# Mutating a minibinder against peptide deformylase

The target was peptide deformylase.

Target sequence: MARRKRRKRTASVPKVAGSPTVDKHPQDCTEGPFRIRLYSDPVLRERALPVQEITDVERKLAEDMLTTMYTSPIGVGLAAPQVGILKRLIVIDLNRNDPEGTPWVLFNPKIHSLEGETIEEEGCLSFPGITADVRRAAKAVVTAQDIDGEPIQIEGEDLLARALQHEIDHLDGILFIDHISGLRRQLLRGKLRKLQQSQQKKNKN

Starting binder sequence: MTREEKIKPYLEELEMAIADMEKFGKEIAEQEAKGEMDETYYESAKKNYALARYNFFETLKELIEFLKQ

Modelled complex:
């Protein structure tokens, strides 16, 4: 569940999460501008490249990623590799049902520091029907560039810290299932295999 | 399930973690040998290596605990 009051703000940030106006509940849309890549699409394992310049091309990409995310009923975060684009760009909206809420649009996000530990259930738009408990830091300080290319620092706690870590992992080819080992990962293998087989069938067609 | 059949998934997890550590360890070494390092690639390789190492030891601990039974 998204809670805007859990996000810690730096006092000097000129924009909280400047993004273009995006319809958070697109009417008549059964899919977004992009197809979300499902596990085990190889693009999900690639490492994304830094964005050298933030132009209207990059701003349009961020807008289209937000629209794609909002077309799904449950997504609160999306990374560019999940739409087949190997650029270091993530979007997060923990308040997606609030039309006045402003999403995070983060270019070149980087973990500055991590603190504490929590274990909570995670899902991912690239893994339909699959969830698992994932251990992550309880607090994360992230640096990035906003939609205007300005430096921004985000001090995330709880759900925001988790979302930041989850989405930044995608930029490094790391998936939430990679944080699961041993018997717990074995229990997911059947579901993962079925999803992988579905992707292989699509590729042959 | 036989004891061997219960052990097999742990061995598969350990083999995957070892393969990842070898892959990313090589990437780290290659970056450290360069005159001009690609910092994003290097930090990504270190992150991947650290995760693989963590998963190796966690899986090994679970296997050891199973074998003590």
């Amino acid at each position: 569940m998204a809670r805007r009051k859990r996000r810690k703000r730096t006092a000097s940030v000129p924009k909280v999460a400047g993004s273009p106006t995006v319809d958070k509940h697109p009417q008549d849309c059964t899919e977004g501008p992009f197809r979300i890549r499902l596990y085990s699409d190889p693009v999900l394992r690639e490492r994304a490249l830094p964005v050298q310049e933030i132009t209207d091309v990059e701003r349009k990409l961020a807008e289209d990623m937000l629209t794609t995310m909002y077309t799904s009923p449950i997504g609160v975060g999306l990374a560019a590799p999940q739409v087949g684009i190997l650029k270091r760009l993530i979007v997060i909206d923990l308040n997606r049902n609030d039309p006045e809420g402003t999403p995070w649009v983060l270019f070149n996000p980087k973990i500055h520091s991590l603190e504490g530990e929590t274990i909570e259930e995670e899902g991912c738009l690239s893994f339909p029907g699959i969830t698992a408990d994932v251990r992550r830091a309880a607090k994360a300080v992230v640096t990035a560039q906003d939609i205007d290319g300005e430096p921004i620092q985000i001090e995330g706690e709880d759900l925001l810290a988790r979302a930041l870590q989850h989405e930044i992992d995608h930029l490094d080819g790391i998936l939430f299932i990679d944080h699961i080992s041993g018997l717990r990962r074995q229990l997911l293998r059947g579901k993962l295999r079925k999803l992988q087989q579905s992707q292989q069938k699509k590729n042959k067609n | 399930m036989t004891r061997e059949e219960k052990i097999k998934p742990y061995l598969e997890e350990l083999e995957m973690a070892i393969a990842d550590m070898e892959k990313f360890g090589k990437e780290i070494a290659e970056q450290e040998a360069k005159g001009e390092m690609d910092e994003t690639y290097y930090e990504s390789a270190k992150k991947n290596y650290a995760l693989a190492r963590y998963n190796f030891f966690e899986t090994l601990k679970e296997l050891i605990e199973f074998l003590k039974q």

All structures and binding outcomes here came from prediction, and none was measured.

## The target-facing side of helix 1

The first step put lysine in place of the binder's Glu13, and this form was predicted to grip the target far less tightly. Glu13 had rested against the target's Arg185 and formed salt bridges with it and Arg189. The variant had no reliable pose, but a positive charge beside those arginines probably turned attraction into repulsion.

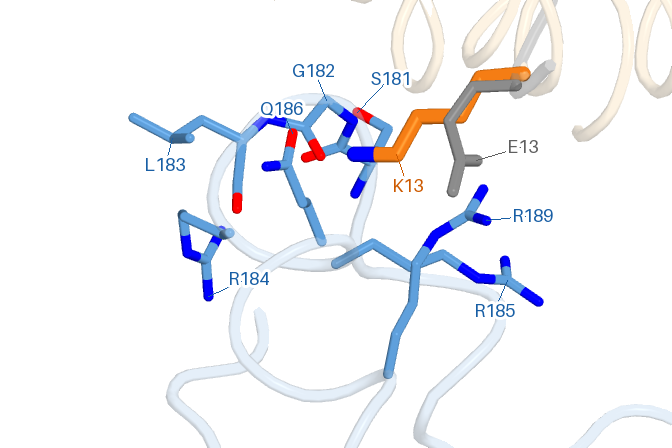
Lysine (orange) in place of Glu13 (gray), laid onto the earlier pose, with target residues including Arg185 and Arg189 in blue. Only one of the repeated predictions is pictured each time, with dashes for its possible hydrogen bonds; the description keeps to bonds found in a majority of the models.

With arginine in place of Phe24, predicted affinity for the target fell sharply. Phe24 had only grazed the target's Arg47, and the variant could not be placed with confidence. Repulsion between the arginines was possible, but so faint a contact explained little.

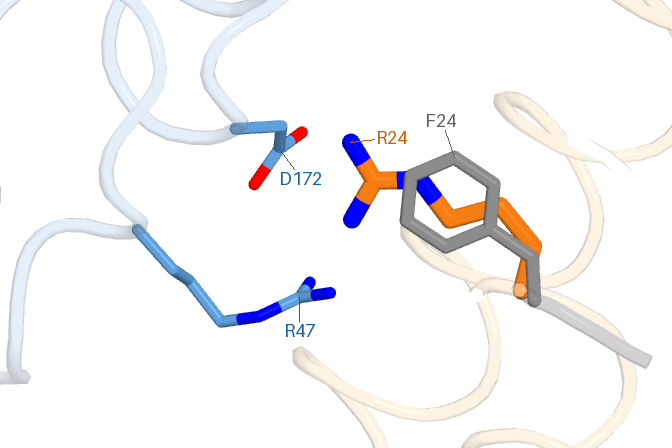
Arginine in place of Phe24, with the target's Arg47 and Asp172.

The next change was phenylalanine in place of Tyr10, and the computed verdict was roughly neutral for binding. Tyrosine had lain against the target's Gly182, whereas phenylalanine lay against neighboring Leu183. The hydroxyl seemed dispensable, but the starting design remained the running best.

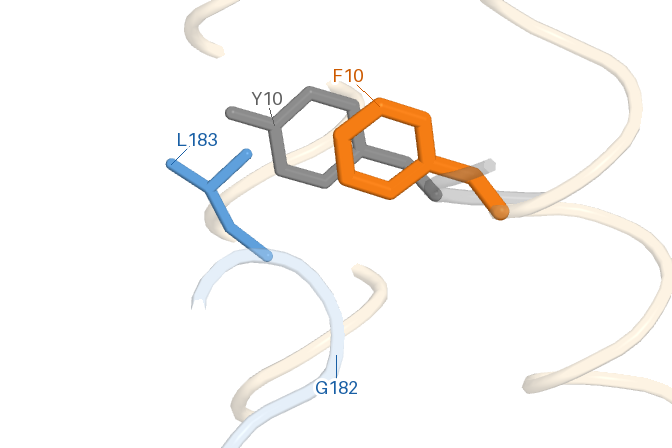
Phenylalanine in place of Tyr10, with the target's Gly182 and Leu183.

The form with glycine in place of Glu12 was modelled as holding the target far less tightly. Glu12 had made a salt bridge with the target's Arg189, and no dependable pose emerged without it. Glycine carries no charge and tends to loosen helices, so either effect could have contributed.

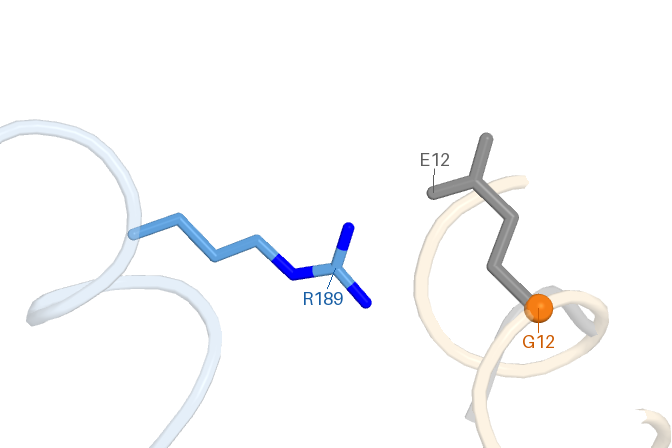
Glycine in place of Glu12, laid onto the earlier pose beside the target's Arg189.

## Around the target's Ile174, Asp172 and Arg47

With tryptophan in place of Leu51, on binder helix 2, expected affinity dropped steeply. Leucine had nestled against the target's Ile174, Asp178 and His179. The much larger indole ring probably did not fit there, though there was no trustworthy pose to confirm it.

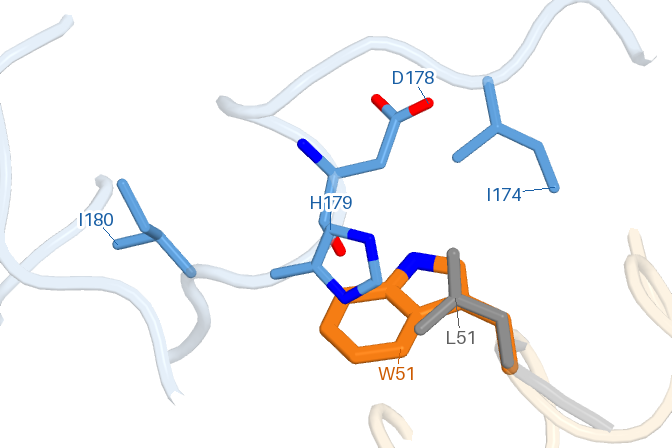
Tryptophan in place of Leu51, laid onto the earlier pose near the target's Ile174, Asp178 and His179.

Aspartate in place of Phe24, back on helix 1, was computed to be strongly destabilizing for binding. An acid might have paired with the target's Arg47, yet no convincing complex appeared. Since both charges had fared badly here, the loss of the hydrophobic ring, which perhaps supported the binder's own fold, was a likelier cause than repulsion.

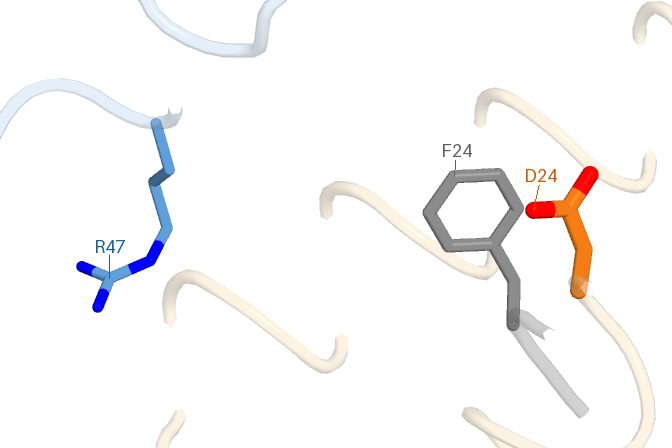
Aspartate in place of Phe24, with the target's Arg47.

The binder with asparagine in place of Ser44 was predicted to grip far more weakly. This helix 2 serine had sat against the target's Asp172 and hydrogen-bonded to it. The variant's placement was uncertain, but the longer amide may have been too bulky for so close an approach.

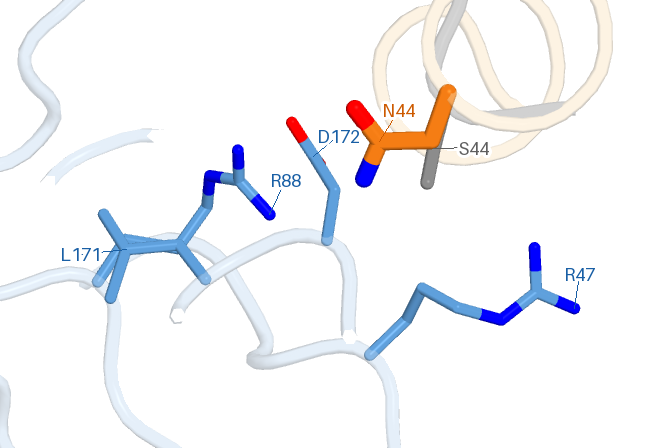
Asparagine in place of Ser44, laid onto the earlier pose near the target's Arg47, Arg88 and Asp172.

## Facing the target's arginines

With aspartate in place of Ala17, on helix 1, predicted affinity went up. Alanine had made no lasting contact, while aspartate formed a salt bridge with the target's Arg185, plausibly the source of the gain. New hydrogen bonds also joined binder Glu12 to target Gln186, binder Glu13 to target Arg185 through the backbone, and binder Ser44 to target Arg47. The binder's Leu51 lost touch with the target's Ile174. This design became the running best, and Asp17 was carried forward.

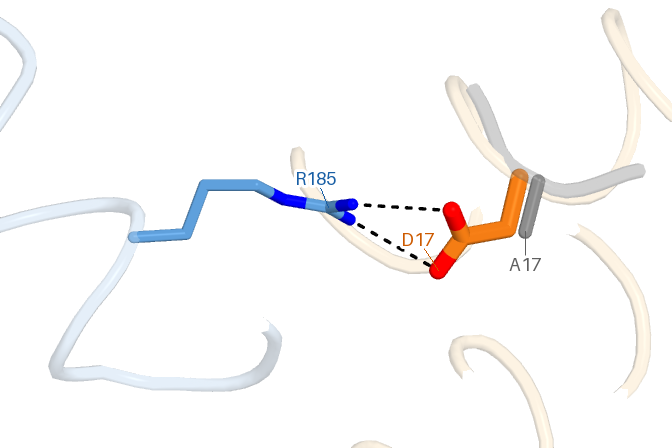
Aspartate in place of Ala17, with the target's Arg185.

The following step put leucine in place of Tyr41, on helix 2, and the modelled verdict was destabilizing for binding. Tyrosine had leaned on the target's Arg47 and hydrogen-bonded to it, whereas leucine, shorter and without a hydroxyl, hardly reached it. Binder Leu51 regained target Ile174, but the new hydrogen bonds of Glu13 and Ser44 disappeared, as did that from binder Tyr54 to target Arg135. The tyrosine seemed to help seat the wider interface, and it stayed.

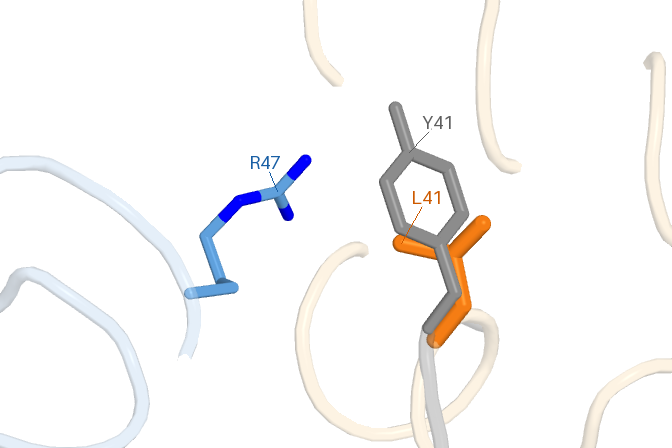
Leucine in place of Tyr41, with the target's Arg47.

The form with aspartate in place of Glu13 was expected to hold the target far less tightly. Glutamate had bridged the target's Arg185 and Arg189, and the variant found no credible pose. With the charge unchanged, the shorter reach was a likely cause, though aspartate also suits helices less well.

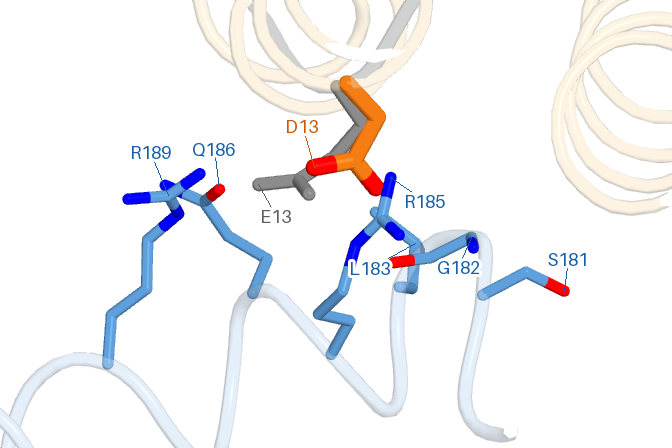
Aspartate in place of Glu13, laid onto the earlier pose near the target's Arg185, Gln186 and Arg189.

With lysine in place of Glu12, computed affinity went far down. In the running best, Glu12 had hydrogen-bonded to the target's Gln186, while the variant could not be reliably positioned. Together with the glycine result, this suggested that an acid was preferred beside this arginine-rich target helix.

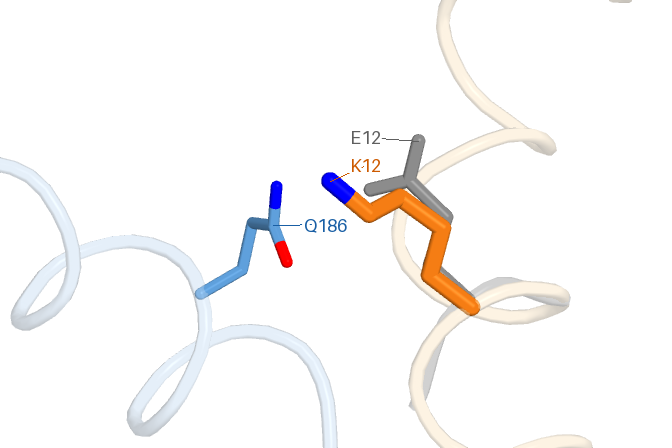
Lysine in place of Glu12, laid onto the earlier pose beside the target's Gln186.

## The middle of helix 2

Isoleucine in place of Leu51 was predicted to destabilize binding. Leucine had touched the target's Asp178 and His179, whereas isoleucine touched Ile174 and His179. Binder Ser44 settled against target Arg47 but lost its hydrogen bond to Asp172, and the binder's Thr40 and Lys47 lost their packing against the target's Pro50 and Asp172, respectively. Branching nearer the backbone may have nudged the helix, and leucine was retained.

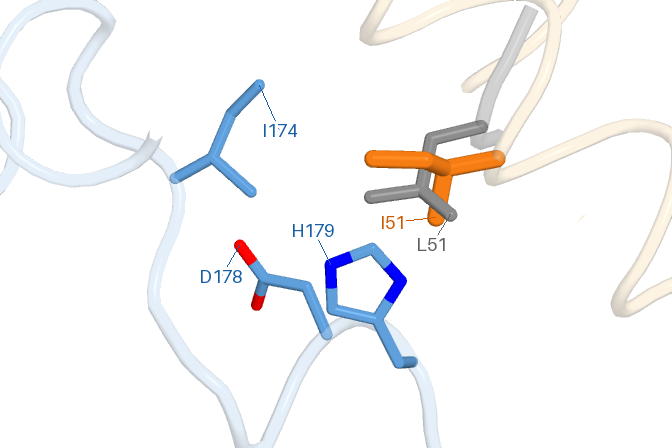
Isoleucine in place of Leu51, with the target's Ile174, Asp178 and His179.

The form with histidine in place of Asn48 was modelled as gripping the target more tightly. Both side chains hydrogen-bonded to the backbone of the target's Asp172 and rested on Ile174. Nearby, binder Ser44 again moved against target Arg47 and gave up its hydrogen bond to Asp172. The ring may have covered Ile174 better, but the contacts did not explain the gain. His48 joined Asp17 in the running best.

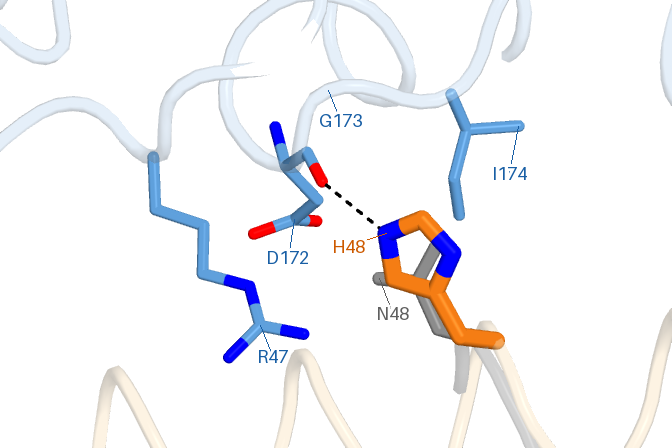
Histidine in place of Asn48, with the target's Arg47, Asp172, Gly173 and Ile174.

## Beside the target's Gln186

With glutamine in place of Glu13, predicted affinity went down. Glutamine lay against the target's Arg185 and hydrogen-bonded to Gln186, but could not keep the salt bridges to Arg185 and Arg189. Binder Glu12 switched from Gln186 to a salt bridge with Arg189, while the binder's Met16 and Ser44 lost packing against the target's Arg189 and Arg47, respectively. Glutamate's length without its charge was apparently insufficient, and the mutation was not kept.

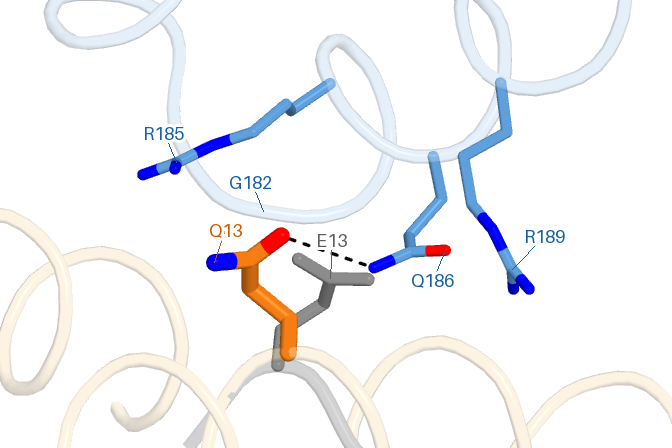
Glutamine in place of Glu13, with the target's Arg185, Gln186 and Arg189.

For serine in place of Pro9, on helix 1, the computed verdict was about neutral for binding. Proline had contacted the target's Leu183 and Gln186, and serine kept only Gln186. The binder's Lys6 came to rest on Leu183, perhaps compensating, while its Glu12 lost the hydrogen bond to Gln186. The running best kept proline.

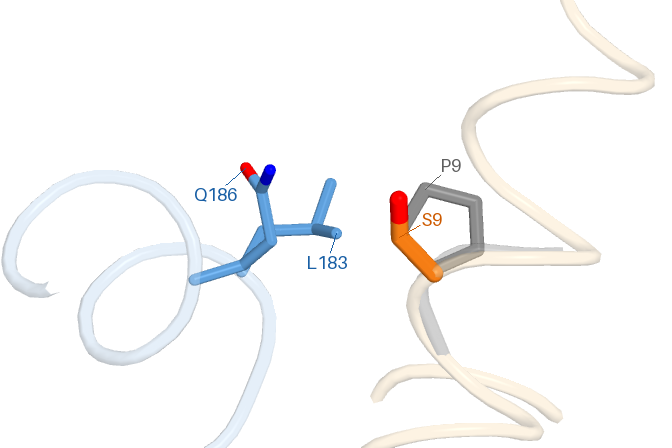
Serine in place of Pro9, with the target's Leu183 and Gln186.

## The whole interface

The best design carried aspartate in place of Ala17 and histidine in place of Asn48, and was predicted to bind far better than the starting design.

Final binder sequence: MTREEKIKPYLEELEMDIADMEKFGKEIAEQEAKGEMDETYYESAKKHYALARYNFFETLKELIEFLKQ

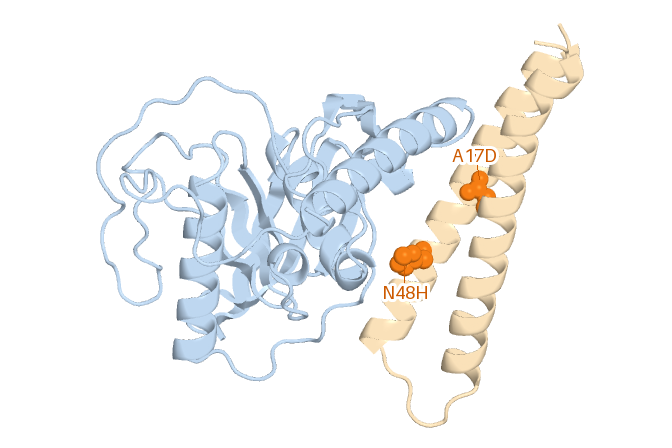
The final complex, with the target pale blue, the binder pale orange, and the mutated side chains Asp17 and His48 as orange spheres.

On binder helix 1, the predictions favored acids facing the target's Arg185 and Arg189: glutamate at 12 and 13, and aspartate at 17. Position 13 appeared to need both charge and length. They also favored keeping Phe24 over either charged replacement, despite its slight contact, while serine at 9 and phenylalanine at 10 were tolerated.

On helix 2, they favored tyrosine at 41 against the target's Arg47, a small serine at 44 and histidine at 48 beside its Asp172, and leucine at 51 against its Asp178 and His179. The binder's Glu27, Lys47, Tyr54, Asn55, Thr59 and Glu62 made further polar contacts, but their importance went untested. The predictions argued against removing or reversing the charge at 12 or 13, shortening the acid at 13, using leucine at 41, enlarging 44 or 51, and branching close to the backbone at 51.